Side-chain edits in a minibinder against a family 19 glycoside hydrolase

The target is a glycoside hydrolase family 19 catalytic domain-containing protein.

Target sequence: MRRRIAAILSSLALGGAVVALQPAPSASAAGFVVSESQFNQMFPNRNSFYTYSGLTDALSAYPGFANTGSDTVKKQEAAAFLANVNHETGGLVYVVEQNTSNYPHYCDASQPYGCPAGQAAYYGRGPIQLSWNFNYKAAGDALGIDLLNNPYQVEQNASVAWKTGLWYWNTQSGPGTMTPHNAMVNSAGFGQTIRSINGSLECDGKNPAQVQSRVDAYQKFTQILGVSPGDNLYC

Starting binder sequence: QPGSIAQQRRLRDFLRHAKARGYEVDDEEIESAFAALFQSDEPDELIELDSDAAMGDDEAFEELYELLMR

Predicted starting complex, target first:
């Protein structure tokens, strides 16, 4: 009989079963559009706290992140998130807010739950610099992690830190009109993500250098991922 | 300097407290002045005034308002 049939049957002789017998990777890890090599290329000087495995582990908290729409839209959203993270953390260099004189500032005592970890305990931490007792409470409630009483987890556990970044991206409109997630999925453009993060202080001519810094990172990261940055990059 | 989330909340709180104290407030003008405050070449004194005002120092609040509105 022909060699083609024997070769096909040999390649099907449970060679695929080896793949099927392996534990499936987490659906978020297997589906993430940014490889570890690409992540390292985006953040060549990152703090070792910010692990790629911490990021991919965190994706399970928001399964629609960088996983909605076309392959291009998925990559555009990943690049947009990481570009804003790049701006907030100096390229993932900083884990915690560096000016400690600001630390007591982040307790809004008007909140009914107060600041049980201490007045100075809710300073900027992680990839989006989560700050203020009410944001630790809200992120914690959304994630099922008691961040109000245990805010230091955001500087001690990489997966928790990344989940707080994804929490803001997927759920908060900030000074904008939409979440950053919805901005990218509906093709409103990268500029709308800037607006949702810091728009009243950077957009509409208030700080064009800061807007440009975010846009530059986004364009670099879409180039690394091999996709167009799309339209509406500025705010 | 603080991250974007902290900057946005600090601006919102400043606007609320200034209005409650009867200061003249134009939101766009204050937003522009805060944008300048958070740029990297602002003096450390202005950053400390913002921090002290946020902690409820009324003298620091008044001084910060005067510097932002000049």
């Amino acid at each position: 009989m022909r060699r083609r049939i024997a070769a096909i049957l040999s390649s099907l002789a449970l060679g695929g079963a080896v793949v099927a017998l392996q534990p499936a990777p987490s659906a978020s890890a297997a589906g993430f559009v940014v490889s570890e090599s690409q992540f390292n290329q985006m953040f060549p000087n990152r703090n070792s706290f910010y692990t790629y495995s911490g990021l991919t582990d965190a994706l399970s908290a928001y399964p629609g992140f960088a996983n909605t729409g076309s392959d291009t839209v998925k990559k555009q959203e990943a690049a947009a998130f990481l570009a804003n993270v790049n701006h907030e953390t100096g390229g993932l260099v900083y884990v915690v807010e560096q000016n400690t004189s600001n630390y007591p500032h982040y307790c809004d005592a008007s909140q009914p739950y107060g600041c049980p970890a201490g007045q100075a305990a809710y300073y900027g931490r992680g990839p989006i610099q989560l700050s203020w007792n009410f944001n630790y409470k809200a992120a914690g409630d959304a994630l099922g992690i008691d961040l109000l009483n245990n805010p230091y987890q955001v500087e001690q556990n990489a997966s928790v830190a990344w989940k707080t970044g994804l929490w803001y991206w997927n759920t908060q409109s900030g000074p904008g009109t939409m979440t950053p997630h919805n901005a990218m999925v509906n093709s409103a453009g990268f500029g709308q993500t800037i607006r949702s993060i810091n728009g009243s202080l950077e957009c509409d001519g208030k700080n064009p250098a800061q807007v440009q810094s975010r846009v530059d990172a986004y364009q670099k990261f879409t180039q690394i991922l091999g996709v167009s940055p799309g339209d509406n990059l500025y705010c | 300097q603080p991250g974007s989330i902290a900057q946005q909340r600090r601006l919102r709180d400043f606007l609320r407290h200034a209005k409650a104290r009867g200061y003249e407030v134009d939101d766009e003008e204050i937003e522009s002045a805060f944008a300048a405050l958070f740029q990297s070449d602002e003096p450390d004194e202005l950053i400390e005034l913002d921090s002290d005002a946020a902690m409820g120092d009324d003298e620091a609040f008044e001084e910060l308002y005067e510097l932002l509105m000049r």

All structures and binding outcomes described here are computed predictions, and none is measured.

What does A6W do to the starting binder, our first template? Ala6, in binder helix 1, rests against target Tyr106 and hydrogen-bonds through its backbone to target Ser131.

Prediction: The variant is far inferior by the score and has no reliable bound pose. Tryptophan probably needs more room than exists where the binder's backbone comes so close to the target.

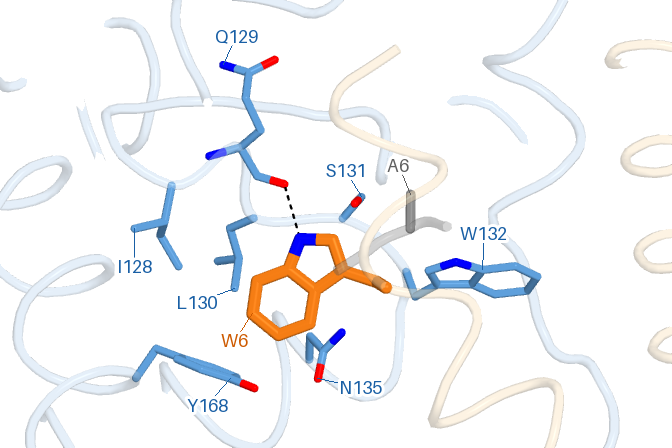
A6W near target Gln129, Ser131, Trp132 and Tyr168, with the old side chain gray, the new one orange and target residues blue. Dashes in these pictures mark polar contacts in a single prediction; the discussion ignores those that don't recur across predictions.

How does Q7T fare? The binder's Gln7 forms a hydrogen bond with target Asn198.

Prediction: By the score this edit is far inferior, and the binder cannot be placed with confidence. Threonine is shorter and branches next to the backbone, so it may both fall short of Asn198 and unsettle the helix.

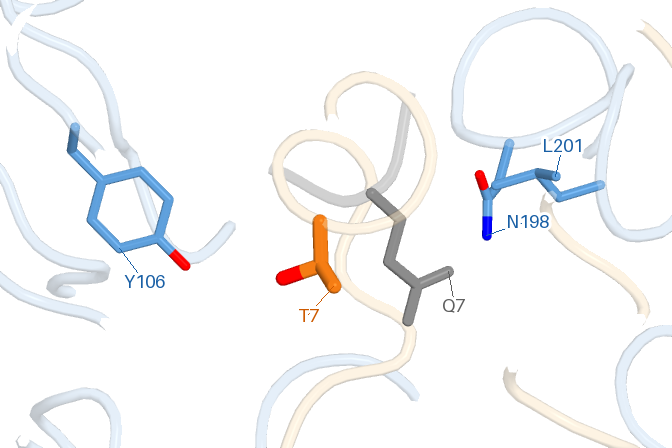
Q7T laid onto the template's pose, with target Tyr106, Asn198 and Leu201.

What comes of pairing S4N with Q39S? Binder Ser4 hydrogen-bonds to target Glu88, Asn198 and Arg214 and touches Ile197, while Gln39, in binder helix 2, lies against target Asn207.

Prediction: The pair is far inferior by the score, with no dependable pose to inspect. Asparagine may be too large for serine's polar niche, although the effects of the two edits cannot be separated.

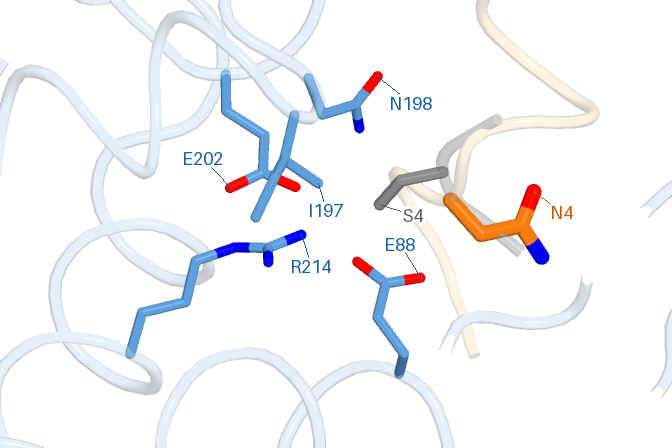
S4N among target Glu88, Ile197, Asn198, Glu202 and Arg214.

What happens with R10M and R12E, both in helix 1? Binder Arg10 leans on target His105, and binder Arg12 has no lasting contact with the target.

Prediction: Far superior by the score, this variant becomes the template. Met10 keeps His105 and adds target Tyr106, while Glu12 stays off the interface. Binder Gln39 also gains a hydrogen bond to the backbone of target Lys206. A flexible, nonpolar methionine plausibly suits the aromatic rings, but the shift in charge from both edits could also matter.

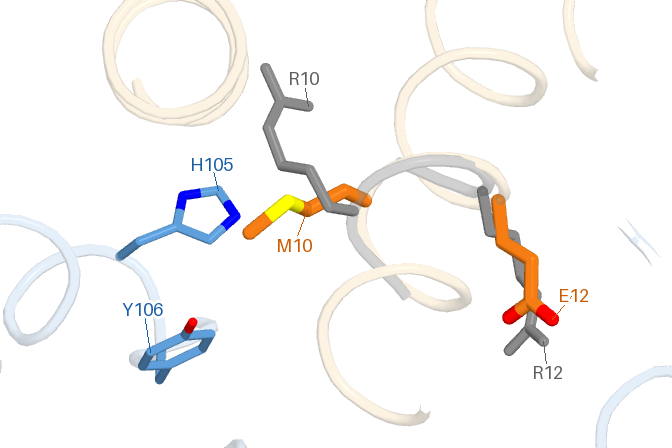
R10M and R12E, with target His105 and Tyr106.

How do R9V and A35L work together? Binder Arg9 makes a salt bridge with target Asp108 and lies against Trp132 and Phe134. In helix 2, binder Ala35 touches target Leu201 and Lys206.

Prediction: The result is inferior by the score. Val9 retains the aromatic contacts without the salt bridge. Leu35 meets target Asn207 in place of its former partners, and binder Gln39 loses its hold on Lys206 and Asn207. The larger leucine may displace helix 2, though either edit could be responsible.

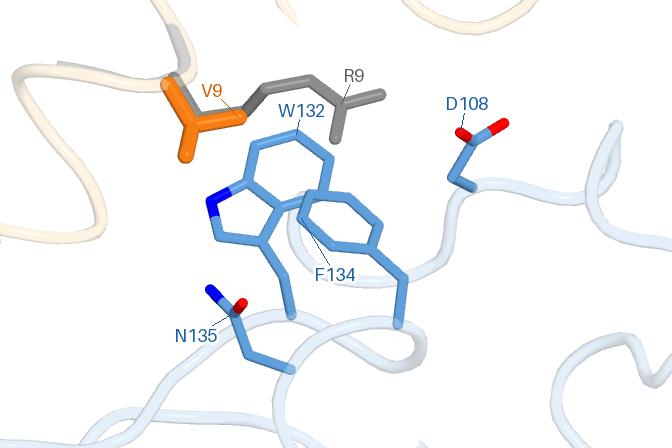
R9V beside target Asp108, Trp132, Phe134 and Asn135.

What about S4L alone? Binder Ser4 bonds to target Glu88 through both backbone and side chain, and its hydroxyl also reaches Asn198 and Arg214.

Prediction: Leucine is far inferior by the score, and no trustworthy pose emerges. As with asparagine earlier, the likely trouble is extra bulk in a tight polar site, and leucine's side chain cannot form hydrogen bonds at all.

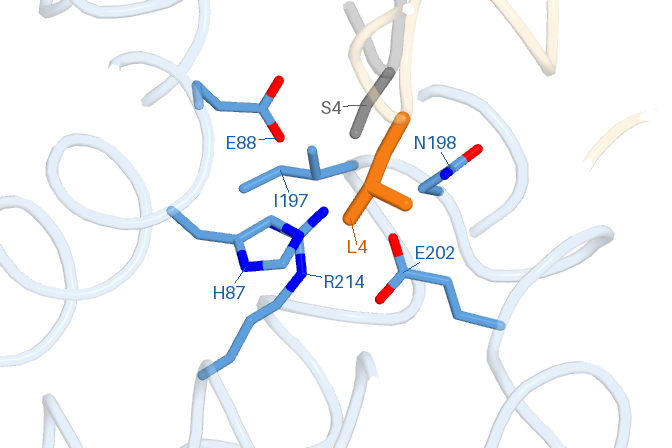
S4L laid onto the template's pose, near target Glu88, Asn198 and Arg214.

What is the effect of Q39Y with D50L? Binder Gln39 engages the target's Lys206 backbone and Asn207, while Asp50, in binder helix 3, hydrogen-bonds to target His105.

Prediction: The variant is about level by the score, so the template stays. Tyr39 hydrogen-bonds to target Asn198 and Glu202 and touches Asn207 and Gln210, whereas Leu50 only grazes His105. A gain at one site may offset a loss at the other, or neither may matter much.

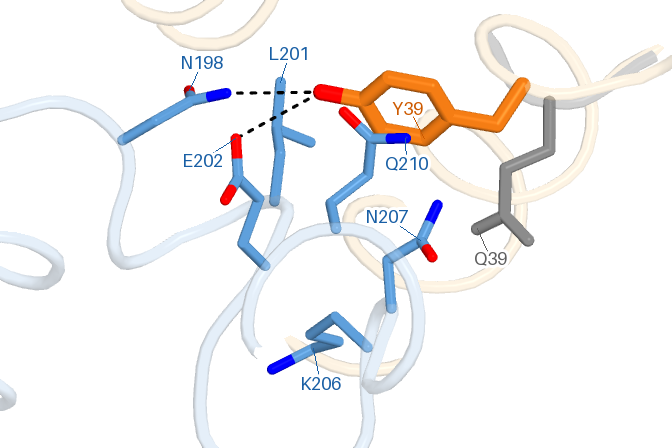
Q39Y with target Asn198, Glu202, Lys206, Asn207 and Gln210.

What does D13V change? Asp13, in binder helix 1, makes only glancing contact with target Trp132.

Prediction: Valine is far superior by the score and joins the template. It settles against target Trp132 and Phe134, and binder Ala6 and Met10 also pick up contacts with Trp132, although binder Ser4 and Gln7 lose hydrogen bonds to target Asn198. Burying a carboxylate means stripping away its water, so a nonpolar group probably covers this aromatic patch at lower cost.

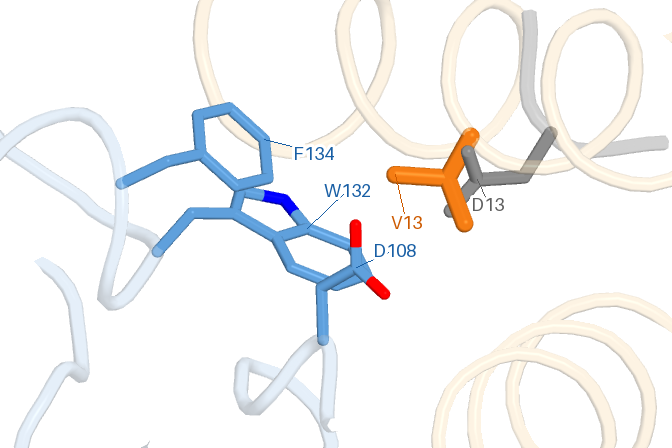
D13V next to target Asp108, Trp132 and Phe134.

How does A6W behave on this template, alongside I47Q? Binder Ala6 touches target Tyr106, and its backbone now bonds to Ser131 and Trp132. Binder Ile47, in helix 3, rests on target His105.

Prediction: By the score, the combination is far inferior. Trp6 still touches Tyr106 but loses the backbone bonds, and Gln47 hydrogen-bonds to target Asn102. Binder Met10 comes away from Tyr106 and Trp132. Given the earlier result for A6W alone, the large ring probably pries helix 1 out of position.

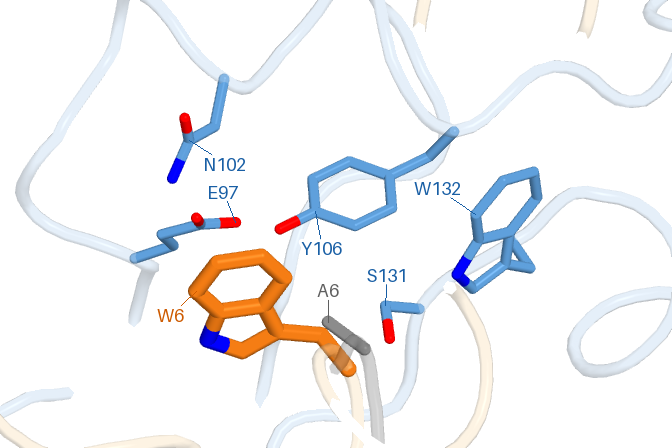
A6W amid target Glu97, Asn102, Tyr106, Ser131 and Trp132.

What follows from A54T, in helix 3? Binder Ala54 sits against target Trp132 and shares a backbone-to-backbone hydrogen bond with target Ala109.

Prediction: This edit proves far inferior by the score. Thr54 keeps no stable target contact, and the bond from binder His17 to target Asp108 disappears too. A branched side chain may prevent the close approach that the two backbones need.

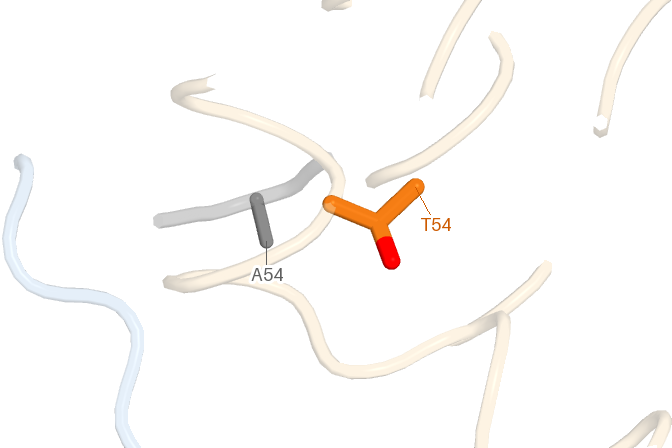
A54T, with the old binder laid onto the new pose and no target residue near enough to draw.

And I47M together with A54I? In the template, binder Ile47 contacts target His105, and binder Ala54 contacts target Ala109 and Trp132.

Prediction: The double edit is far inferior by the score. Met47 keeps His105 and adds a backbone hydrogen bond to it, while Ile54 touches Trp132 but loses the bond to Ala109. That echoes threonine and suggests crowding at position 54, though Met47 may share the cost.

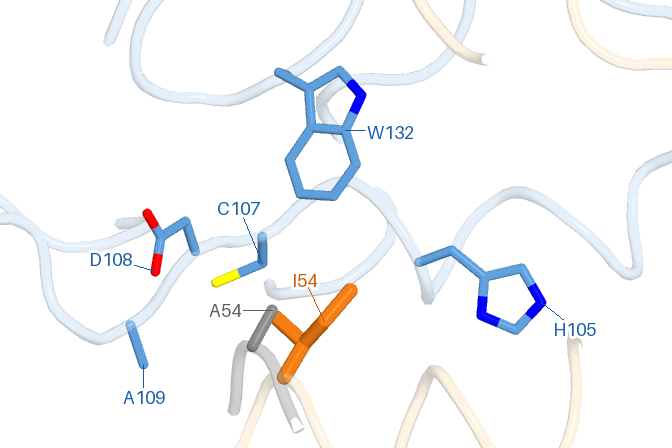
A54I near target His105, Cys107, Asp108, Ala109 and Trp132.

How does helix 2 respond to E31D and A35M? Binder Glu31 hydrogen-bonds to target Ser200, and binder Ala35 lies against target Leu201 and Lys206.

Prediction: Compared with the template, the variant is far inferior by the score. Asp31 merely brushes Ser200 and Lys206. Met35 keeps alanine's partners, but binder Gln39 slips off target Asn207. The shorter reach at 31, the added bulk at 35, or both may be the cause.

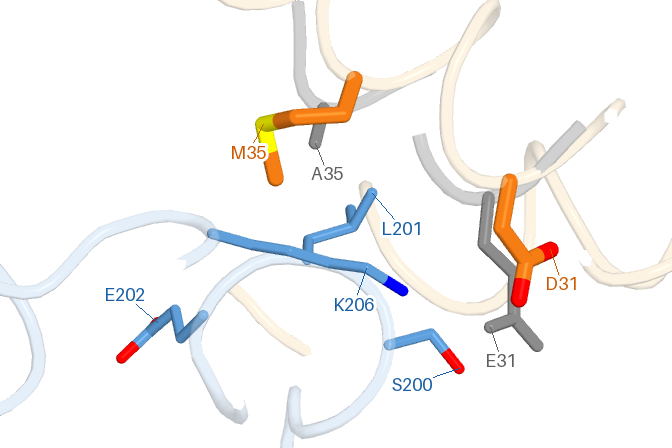
E31D and A35M, with target Ser200, Leu201, Glu202 and Lys206.

Where does R9A lead? In this template, binder Arg9 lies on target Trp132 and Phe134 and hydrogen-bonds to Tyr168, without its earlier salt bridge.

Prediction: Alanine is superior by the score and is carried forward. It keeps both aromatic contacts while giving up Tyr168. Binder Ser4 regains its bond to target Asn198, and binder Ser51 gains one to target His105. A small, helix-favoring residue may seat the binder more comfortably, which also cautions against blaming the R9V and A35L result simply on losing arginine.

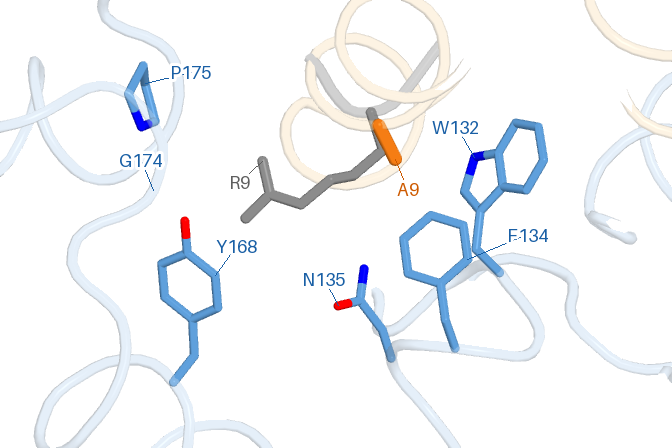
R9A with target Trp132, Phe134, Tyr168 and Pro175.

What does S51N do in helix 3? Binder Ser51 both touches and hydrogen-bonds to target His105.

Prediction: Asparagine comes out far inferior by the score. It bonds to both the side chain and backbone of His105, yet binder Ile47 leaves that residue, and binder Glu31 and Ala54 lose their bonds to target Ser200 and Ala109, respectively. Accommodating the larger residue seems to disturb the wider fit.

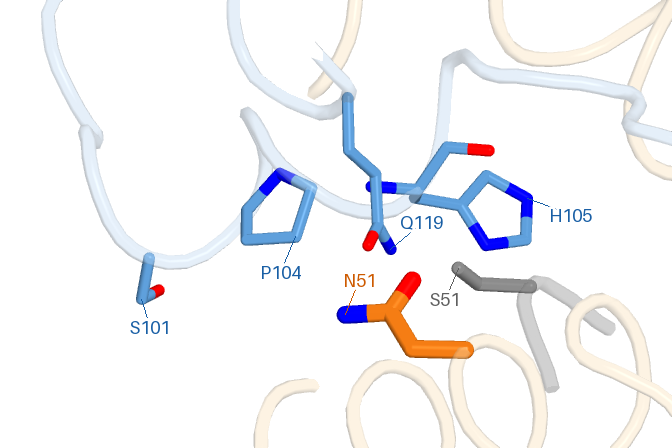
S51N beside target Ser101, Pro104, His105 and Gln119.

How does R16M compare? Arg16, in binder helix 1, forms a salt bridge with target Asp108.

Prediction: It is far inferior by the score. Met16 only skims target Asp108 and Ser110, and the neighboring binder His17 loses its own bond to Asp108. This acidic spot appears to favor a positive partner, a role methionine cannot fill.

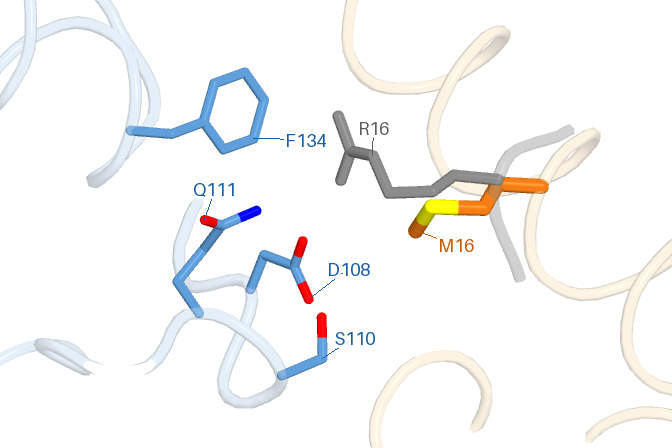
R16M near target Asp108, Ser110, Gln111 and Phe134.

What about M55H? Binder Met55, in helix 3, lies against target Cys107 and Gln119.

Prediction: By the score, histidine is inferior. It keeps both partners and adds target Ala109, so the contacts do not explain the decline.

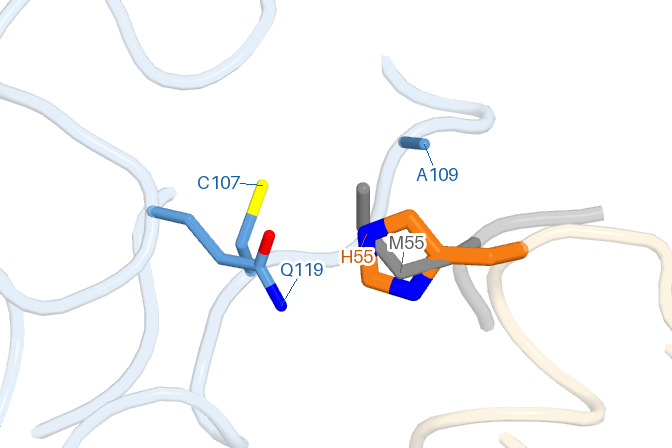
M55H with target Cys107, Ala109 and Gln119.

What happens with A35D? Binder Ala35 touches the target's nonpolar Leu201 and positively charged Lys206.

Prediction: The variant is inferior by the score. Asp35 touches Lys206 without forming a salt bridge and loses Leu201, while binder Gln39 again leaves target Asn207. That last loss accompanies every larger residue tried at 35, hinting that size matters here.

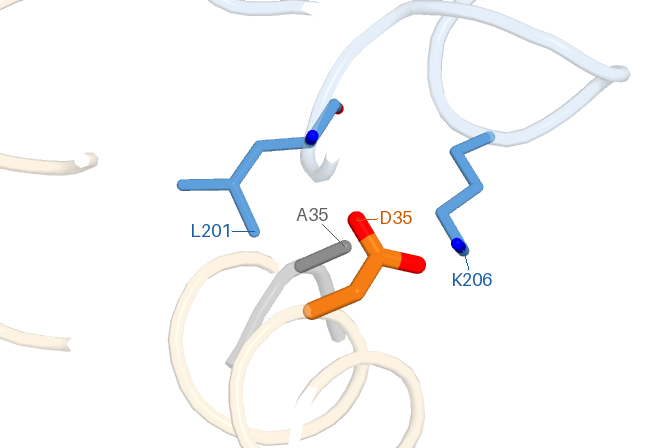
A35D beside target Leu201 and Lys206.

How do Q8I and F34E fare together? Binder Gln8 contacts target Pro175 and Asn198 and hydrogen-bonds to the Ser200 backbone. Binder Phe34 scarcely reaches target Leu201.

Prediction: This pair ranks as inferior by the score. Ile8 keeps the packing but loses the hydrogen bond, while Glu34 forms its own to Ser200. Binder Ala6 loses its bond to target Ser131, and binder Met10 leaves target Tyr106 and Trp132. Gln8 may help align helix 1, although neither edit is tested alone.

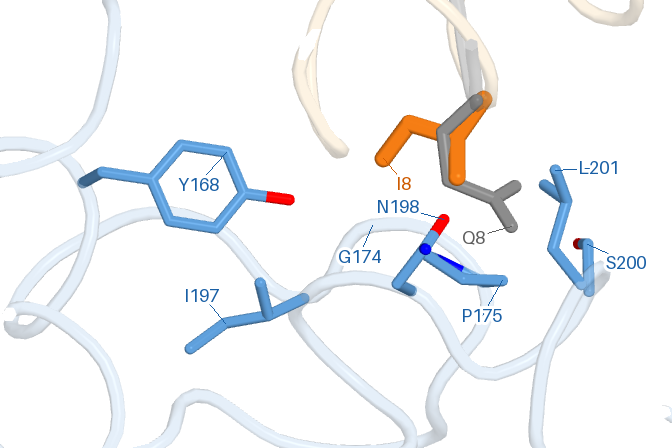
Q8I among target Tyr168, Pro175, Asn198, Ser200 and Leu201.

The best design overall carries R9A, R10M, R12E and D13V. It is far superior to the start by the score, and its interface is predicted with confidence.

Final binder sequence: QPGSIAQQAMLEVFLRHAKARGYEVDDEEIESAFAALFQSDEPDELIELDSDAAMGDDEAFEELYELLMR

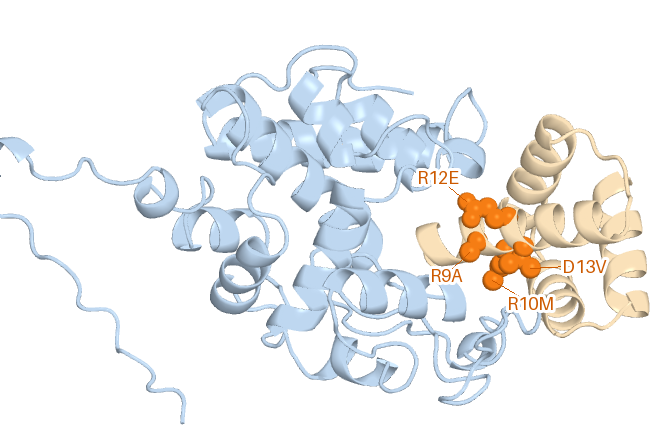
The whole final complex, with the target pale blue, the binder pale orange and side chains that differ from the start as orange spheres.

The predictions favor a binder whose first helix fits closely against the target's Tyr106, Trp132 and Phe134, with small alanines at binder positions 6 and 9 and nonpolar side chains at 10 and 13. Methionine at 10 is supported only in combination with R12E. Polar residues flank this patch: binder Ser4 meets target Glu88, Asn198 and Arg214, binder Gln8 reaches the target's Ser200 backbone, and binder Arg16 pairs with target Asp108.

On the other helices, the predictions favor keeping binder Ala35, Ser51 and Ala54 small, with Glu31 reaching target Ser200 and Met55 resting on target Cys107 and Gln119. They disfavor added bulk at binder positions 4, 6, 35, 51 and 54, threonine at 7, aspartate at 13, histidine at 55 and loss of the charge at 16. Above all, they disfavor edits that add a local contact while loosening the fit elsewhere.